# A nanobody against an Absicoccus exonuclease

The surface that this nanobody covered on its target, an exonuclease from Absicoccus, brought together a strand, a loop and neighbouring helices. It offered aromatic and small nonpolar side chains, interspersed with polar groups. All structures and binding outcomes described here were computed, with no experimental measurements behind them.

Target sequence: MIDTYVAFDVETPNTRNDRMSAIGIAVIKKNQIADTFYTLINPETYFNAFHMELTHIGPQTVKHAPTFKQAWPTLETYLDQGILLAHNATFDIHVLLFCLKTYHIPWKSYIDYADTVRIGKACYPELENHRLNTMCDALGIPLNHHNALSDAKACASLFTNFYEQINTDYYIRTFDVAQNKTLKPWQ

Starting nanobody: QLQLVESGGGLVQPGGSLRLSCEASGFTFSTSTMGWYRQAPGKQRELVAFILFTGITNYADSVKGRFTISRDNAKNTVYLQMNSLRPEDTAIYYCAKSKDGSLSDDEDFVDYWGKGTPVTVSS

A model of the two together, with the target as the first chain:
């Protein structure tokens, strides 16, 4: 039985989505958040005004933060603990993989993950939409949206709720890094 | 029960040395960025030095070459070795834990403060 899941969320400095400026992680064990981690990342690239206003992260904020390469040994220890979770997960997975590629860091060839948007649609089809804030409001989960740690913890909390309702294993997908696509699920 | 407990402060003559210690508990120390701030009487608290969870160190210009920050993850302890002390180093020294993997003069980066340990440098 899979009982370790790793929710994560990234912030980006600009629309290229090939770098990150922060990452938040929430580790789920035995269907409870067991650990969290958060760091600013110096993306070593420009920030646009929209992203700075949205995230409150800019060049001065990250001036002394680690780069992605410097942080990776620590990030890897969290991200390798279980099945990855994210809300609209292909976005966060692509940003993570672009960072690894940019810094020439090898990792795994296949990523097992689940998207809490997809599971949320199955559990709560009556909601107007399944954006993170809509889901959290409906379930009474606290959220400081556009903060990577708060968003990762909220994603984890949503998943712990879904886990009690349905067989979440049917929503696990595998991303093939070499092909840059999700493999088709079994029926 | 997050705790930061500083020790090692005291009275020292100019040119002397002190080693400050800060023992941490209630959080994962090895993945936390830690630092030292100081506040002299009548002045704003200022960053002295910090050490990232990666081990990378940063120092205020006023202490570069005289102070060394270090950490021992096995003992959940961060240290500040202060050499060649000057009267202007007189302050209460505070241990700090970062919210977000970095620290700066902007104290919004700080998650938790120790109670502080006084250092007096005078003849």
């Amino acid at each position: 039985m899979i009982d370790t899941y790793v929710a994560f969320d990234v912030e980006t400095p600009n629309t290229r989505n090939d770098r990150m400026s922060a990452i938040g992680i929430a580790v789920i064990k035995k269907n409870q958040i067991a650990d969290t981690f958060y760091t600013l990342i110096n993306p070593e690239t420009y920030f646009n005004a929209f992203h700075m206003e949205l995230t409150h992260i800019g060049p001065q904020t990250v001036k002394h933060a680690p780069t992605f390469k410097q942080a990776w040994p620590t990030l890897e220890t969290y991200l390798d603990q279980g099945i990855l979770l994210a809300h609209n997960a292909t976005f966060d997975i692509h940003v993570l993989l672009f960072c690894l590629k940019t810094y020439h860091i090898p990792w795994k060839s296949y990523i097992d993950y689940a998207d809490t948007v997809r599971i949320g649609k199955a559990c709560y089809p009556e909601l107007e939409n399944h954006r993170l804030n809509t889901m959290c409001d409906a379930l009474g989960i606290p959220l400081n949206h556009h903060n990577a740690l708060s968003d990762a913890k909220a994603c984890a909390s949503l998943f712990t709720n879904f886990y009690e309702q349905i067989n979440t294993d049917y929503y696990i997908r595998t991303f093939d890094v070499a092909q840059n696509k999700t493999l088709k699920p079994w029926q | 029960q997050l705790q930061l407990v500083e020790s090692g402060g005291g009275l020292v003559q100019p040119g002397g040395s002190l080693r400050l210690s800060c023992e941490a508990s209630g959080f994962t120390f090895s993945t936390s960025t830690m630092g030292w701030y100081r506040q002299a009487p009548g002045k704003q608290r200022e960053l002295v030095a910090f050490i990232l969870f990666t081990g990378i160190t940063n120092y205020a210009d006023s202490v570069k070459g005289r102070f060394t920050i270090s950490r021992d993850n096995a003992k959940n302890t961060v240290y500040l070795q202060m050499n060649s002390l000057r009267p202007e180093d007189t302050a209460i020294y505070y241990c700090a834990k970062s919210k977000d993997g970095s620290l700066s003069d902007d104290e919004d980066f700080v998650d938790y403060w120790g109670k502080g340990t006084p250092v007096t440098v005078s003849s």

Residues are numbered sequentially along each chain, not by an antibody scheme. The binder's CDR1 lay near target Phe37 and Tyr78, CDR2 reached across His64, Pro66 and Gln70, and CDR3 ran beside Tyr38, Leu40 and Ala65. Each round mutated the best design so far, called the template, and was compared with it.

## CDR3 between the target's strand and loop

Round 1 made Gly101→Phe, replacing a binder glycine that only brushed target Tyr38, Thr39, Ala65 and Pro66. Relative to the template, this was predicted to be highly detrimental to binding, and it was dropped. No reliable bound arrangement emerged, perhaps because a ring had no room between strand and loop.

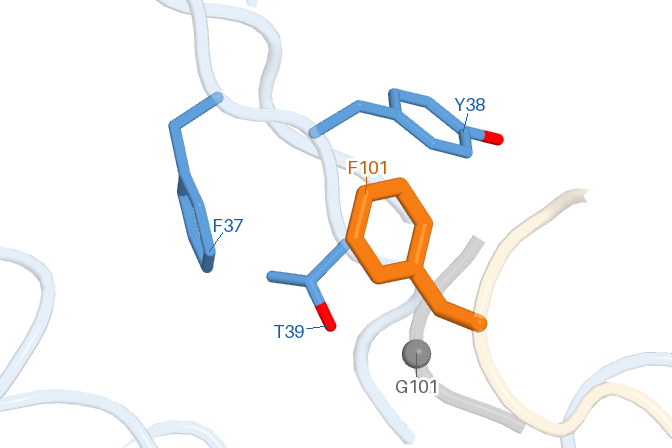
Gly101→Phe near target Phe37, Tyr38 and Thr39, with the old residue in gray, the new one in orange and target residues in blue. Dashes in these pictures mark polar contacts in a single prediction; only those that persist from model to model count as bonds in the text.

Round 2 tried Ser102→Thr, where the serine rested against target Ala65. After this mutation the binder was predicted to bind tighter, and it became the template. Threonine kept that contact and added hydrogen bonds to the backbone of target His64 and Ala65. Its extra methyl group probably helped hold the hydroxyl facing the loop.

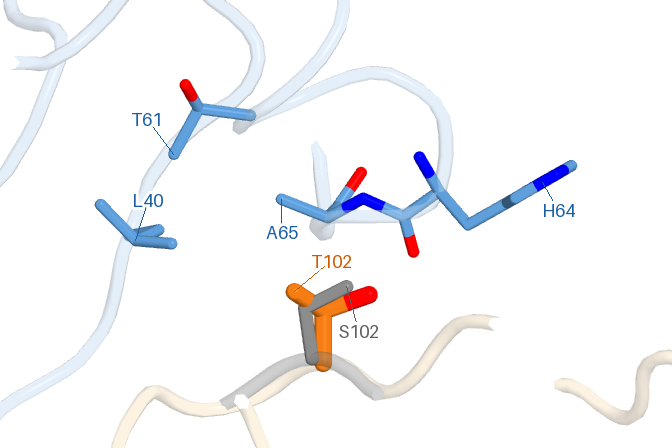
Ser102→Thr beside target Leu40, Thr61, His64 and Ala65.

Round 3 combined Ile56→Val, Thr102→Asp and Phe109→Ala. The old residues touched target Gln70, the His64–Ala65 backbone and Thr61, respectively. The combination seemed to leave predicted affinity far lower, and it was discarded. The binder could not be placed with confidence. Trimming hydrophobic side chains and exchanging a hydroxyl for a charge could each have contributed.

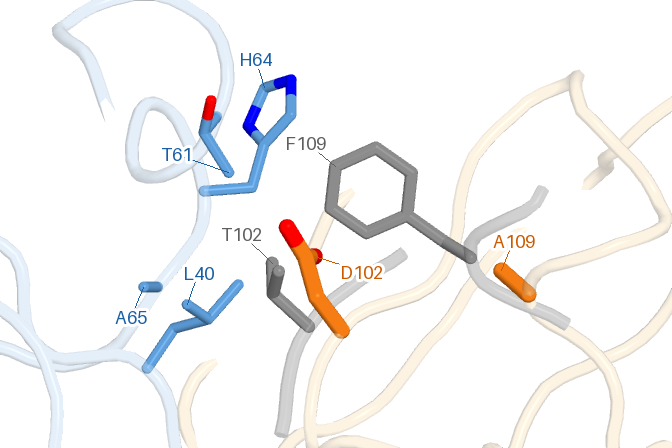
Thr102→Asp and Phe109→Ala with target Leu40, Thr61, His64 and Ala65.

Round 4 introduced Gly101→Arg at the glycine skimming target Tyr38, Thr39 and Pro66. With arginine in place, modelled binding was much weaker than for the template, so glycine stayed. Again there was no convincing complex. Arginine and phenylalanine differ chemically, so their shared result suggested a shortage of space or a backbone shape suited to glycine.

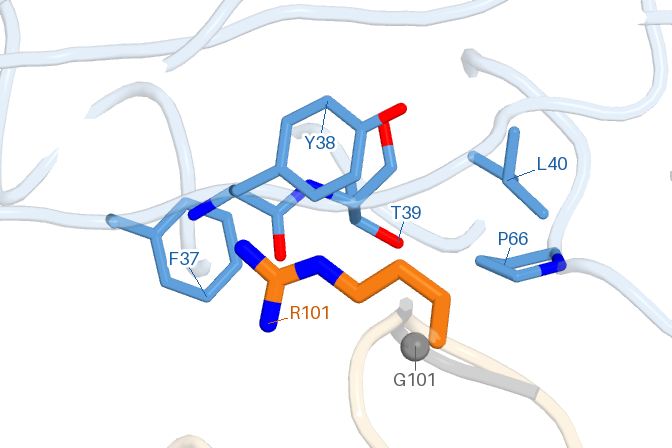
Gly101→Arg laid onto the template's pose, near target Phe37 through Leu40 and Pro66.

Round 5 made Leu52→Ile, Asp100→Asn and Thr102→Ala. Leucine contacted target Pro66, aspartate lay against Tyr38 and Leu40 with a backbone-to-backbone hydrogen bond to the latter, and threonine bonded to the target loop. For binding, the set was computed to be detrimental and was not kept. Ile52 and Asn100 preserved their predecessors' contacts, while Ala102 touched target Ala65 without hydrogen bonding. The missing hydroxyl was a plausible cause, though it was not isolated.

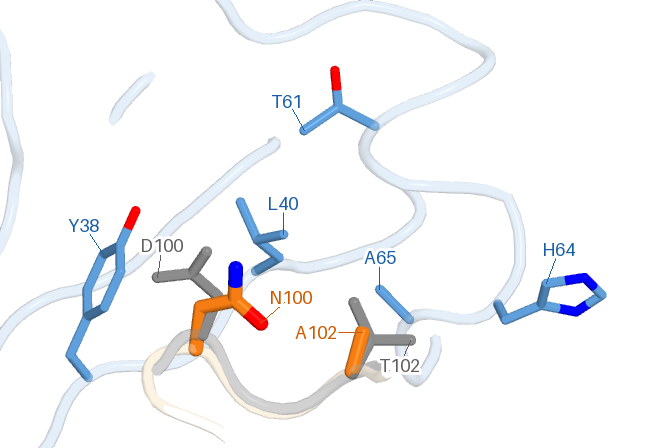
Asp100→Asn and Thr102→Ala with target Tyr38, Leu40, His64 and Ala65.

## The hollow beside target Pro66 and its surroundings

Round 6 tested Phe53→Met. The binder's ring sat among target Phe37, Thr39, Pro66, Ala71 and Thr74, where strand, loop and helix met. The mutation was expected to harm binding greatly, and the template stood. No dependable placement was found, suggesting that a flexible hydrophobic chain could not stand in for a broad, rigid ring.

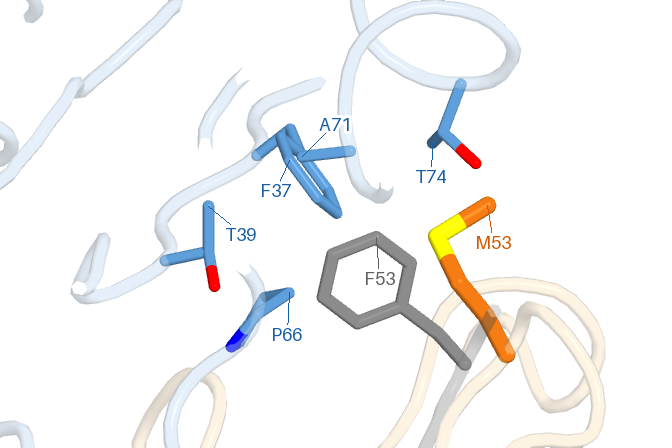
Phe53→Met laid onto the template's pose, among target Phe37, Thr39, Pro66, Ala71 and Thr74.

Round 7 brought together Ile56→Thr, Asp100→Ser and Asp108→Ser. Ile56 leaned on target Gln70, Asp100 met Tyr38 and Leu40, and Asp108 had no lasting target contact. Afterwards the binder was predicted to bind tighter, and all three mutations entered the template. Ser100 retained the packing and the backbone bond to Leu40, Thr56 only grazed Gln70, and Ser108 found no steady partner. These contacts did not explain the gain, although removing two negative charges may have helped.

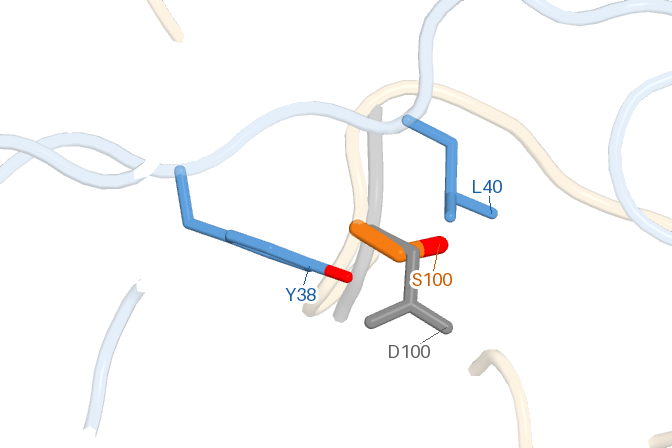
Asp100→Ser beside target Tyr38 and Leu40.

Round 8 made Phe53→Ile, replacing the ring lodged between target Phe37 and Pro66. This appeared to leave computed affinity much lower, and it was rejected. The model gave no trustworthy complex. Isoleucine is shorter and branches near the backbone, so it probably filled the hollow poorly.

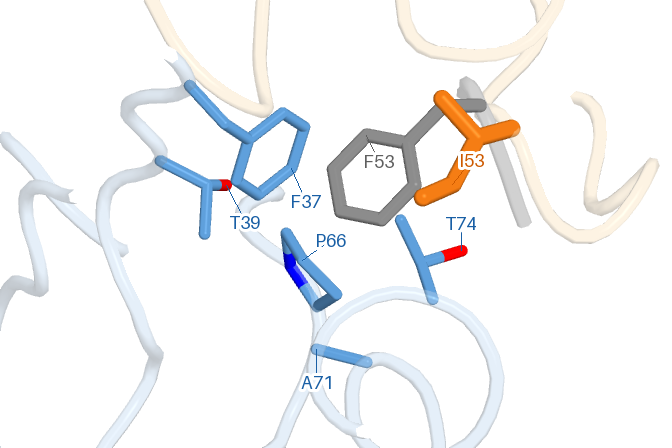
Phe53→Ile overlaid on the template's pose, with target Phe37, Thr39, Pro66, Ala71 and Thr74.

Round 9 tried Phe53→Thr in the same hollow. With threonine there, predicted binding was far weaker than for the template, which was retained. The binder's position again became uncertain, plausibly because a small polar side chain supplied little of the ring's nonpolar surface.

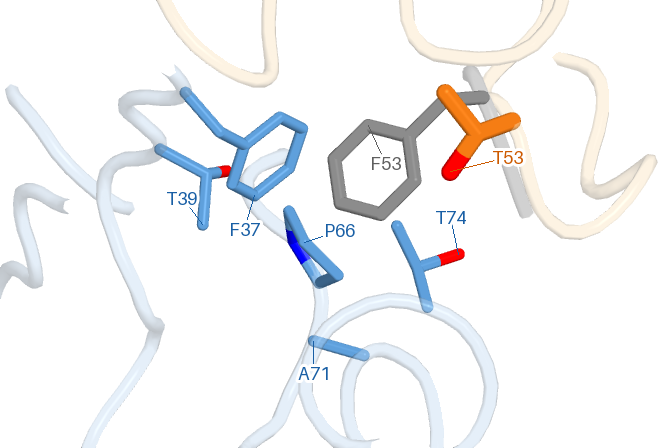
Phe53→Thr overlaid on the template's pose, with target Phe37, Thr39, Pro66, Ala71 and Thr74.

## Along CDR3

Round 10 introduced Thr102→Val. In this template, threonine contacted target Ala65 and hydrogen-bonded to the backbone of His64. For binding, the mutation was predicted to be detrimental, and it was set aside. Valine still touched Ala65 but lost the bond. Because it has nearly threonine's shape, with a methyl replacing the hydroxyl, this comparison pointed to the hydroxyl itself as useful.

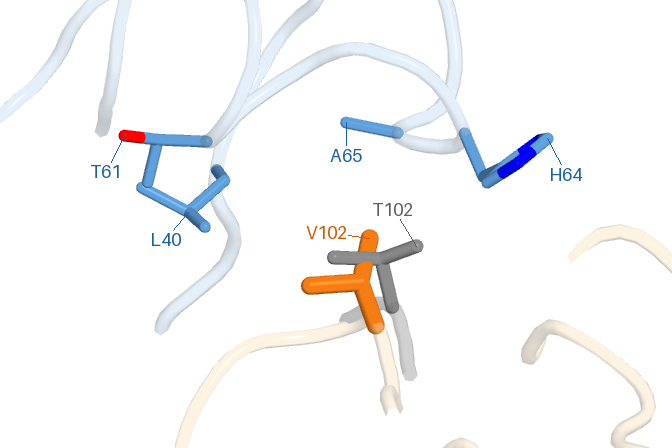
Thr102→Val beside target Leu40, Thr61, His64 and Ala65.

Round 11 made Asp106→Pro at a binder position with no persistent target contact. Relative to the template, it was expected to be severely detrimental to binding, so aspartate stayed. No credible bound structure resulted. Direct contacts offered no explanation, but proline restricts the backbone and lacks an amide hydrogen, so it may have distorted CDR3.

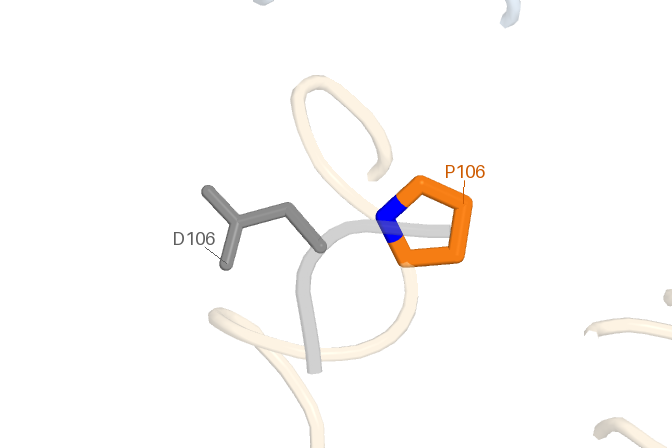
Asp106→Pro laid onto the template's pose, with no target residue near enough to draw.

## Around target Phe37 and Thr74

Round 12 tested Thr31→Ile in CDR1. Threonine nestled against target Phe37, Thr74 and Tyr78 and hydrogen-bonded to that tyrosine. After the mutation, the binder was modelled as binding more loosely, and the template was unchanged. Isoleucine still met both aromatic rings but lost the bond and the Thr74 contact. Its added hydrophobic surface apparently did not compensate.

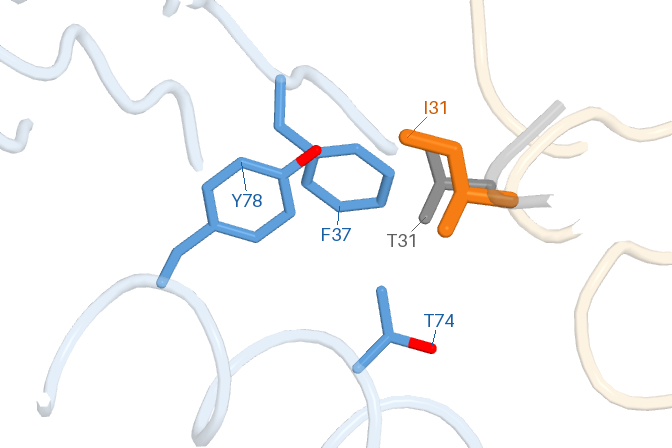
Thr31→Ile against target Phe37, Thr74 and Tyr78.

Round 13 tried Phe53→Leu, at the ring that also touched target Phe37 and Thr74. It seemed to leave predicted affinity far lower and was not carried forward. Leucine, like methionine and isoleucine, gave no well-defined complex, suggesting that the hollow called for aromatic shape as well as hydrophobicity.

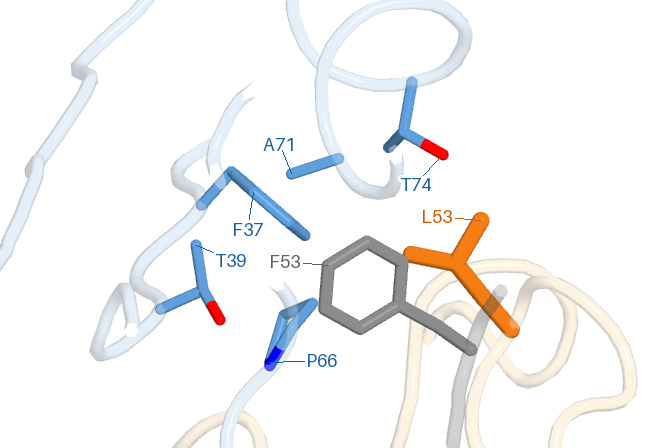
Phe53→Leu laid onto the template's pose, among target Phe37, Thr39, Pro66, Ala71 and Thr74.

## The target loop and the helix at Gln70

Round 14 made Thr102→Lys, replacing the residue that touched target Ala65 and bonded to the His64 backbone. With lysine in place, computed binding was much weaker than for the template, and threonine remained. The binder had no reliable placement, perhaps because a long, charged chain could not fit so close to the loop.

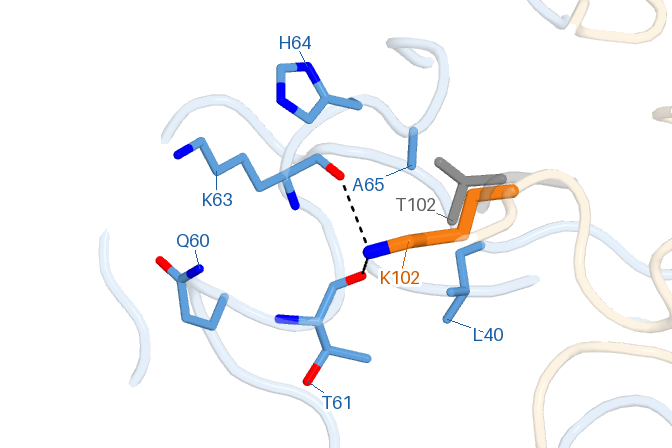
Thr102→Lys near target Leu40, Gln60, Thr61, Lys63, His64 and Ala65.

Round 15 introduced Thr56→Ile, restoring the starting residue where threonine scarcely reached target Gln70. For binding, this was predicted to be beneficial, and the variant became the template. Isoleucine rested on Gln70 again, probably covering the nonpolar part of its side chain. This suggested that the gain in round 7 had come from one or both serines.

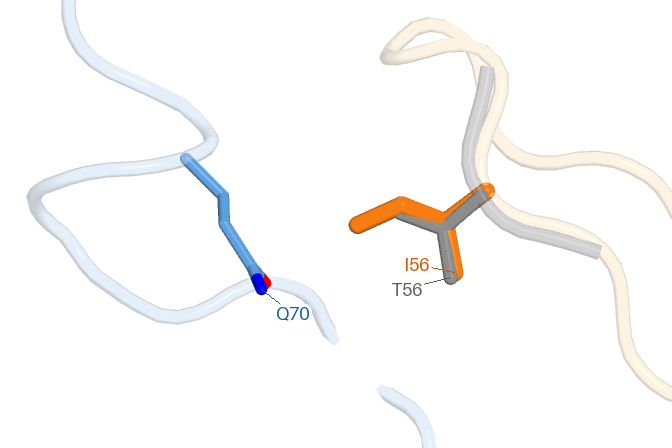
Thr56→Ile beside target Gln70.

Round 16 tested Thr102→Ile, with threonine still engaging target His64 and Ala65. The mutation was predicted to be strongly detrimental relative to the template and was dropped. Isoleucine touched target Leu40 as well as Ala65 but made no hydrogen bond. Extra bulk may have compounded the loss of the hydroxyl.

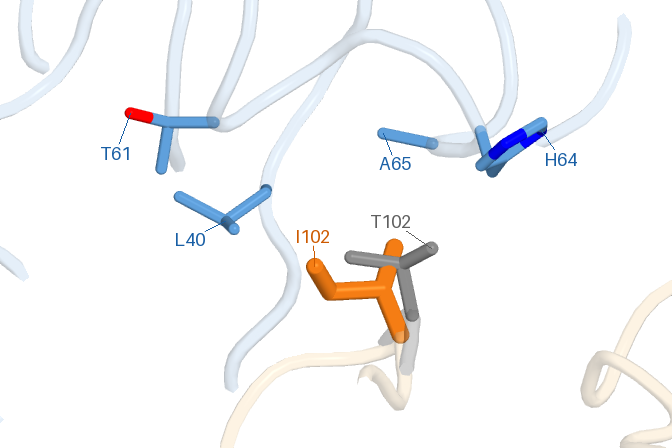
Thr102→Ile with target Leu40, Thr61, His64 and Ala65.

Round 17 combined Leu52→Asn, Thr54→Asn and Lys99→Ile. Leucine lay on target Pro66 and threonine on Gln70, while lysine grazed Tyr38. After these mutations, the binder was expected to bind far more loosely, and none was kept. Asn54 hydrogen-bonded to target Thr74 and the Gln70 backbone, Ile99 settled against Tyr38, and the backbone of binder Gly101 gained a bond to target Thr39. However, Asn52 hardly reached Pro66, and binder Ser100 lost its backbone bond with target Leu40. Those losses may have outweighed the new bonds, though no single mutation could be blamed.

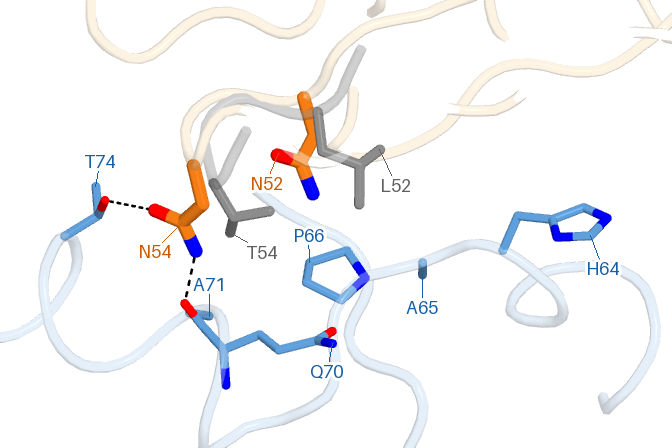
Thr54→Asn and Leu52→Asn near target Pro66, Gln70 and Thr74.

## What this surface wants from a binder

The best design was the template from round 15, predicted to bind far better than the start. It differed by Asp100→Ser, Ser102→Thr and Asp108→Ser, and its interface was modelled with confidence.

Final nanobody: QLQLVESGGGLVQPGGSLRLSCEASGFTFSTSTMGWYRQAPGKQRELVAFILFTGITNYADSVKGRFTISRDNAKNTVYLQMNSLRPEDTAIYYCAKSKSGTLSDDESFVDYWGKGTPVTVSS

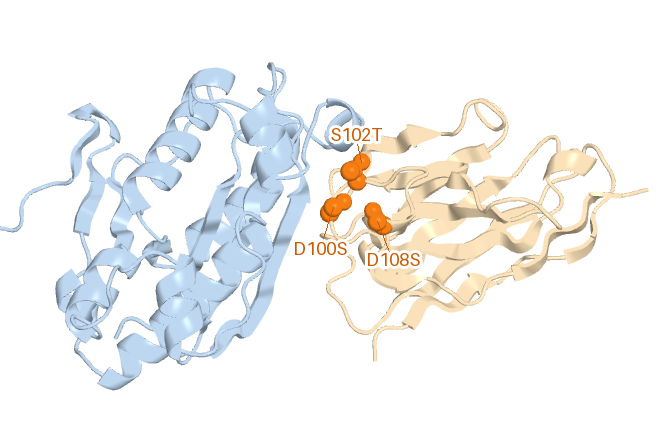
The final complex, with the target pale blue, the binder pale orange and side chains that differ from the start as orange spheres.

The predictions favored an aromatic ring at binder position 53, filling the hollow beside target Pro66, and isoleucine at 56 against Gln70. They preferred threonine at 31 and 102, where a compact side chain could both pack and hydrogen-bond, to target Tyr78 and the His64 backbone respectively. Glycine suited 101, while the backbone bond from 100 to target Leu40 formed with aspartate, asparagine or serine. Serines at 100 and 108 were only tested together. Binder Phe50 and Asn58 on target His64, Leu52 on Pro66, Thr54 on Gln70 and Phe109 on Thr61 completed the interface, though none was varied alone.

The predictions argued against non-aromatic replacements at 53, bulk at 101, loss of the hydroxyl at 31 or 102, and proline at 106, even though that position made no steady contact with the target.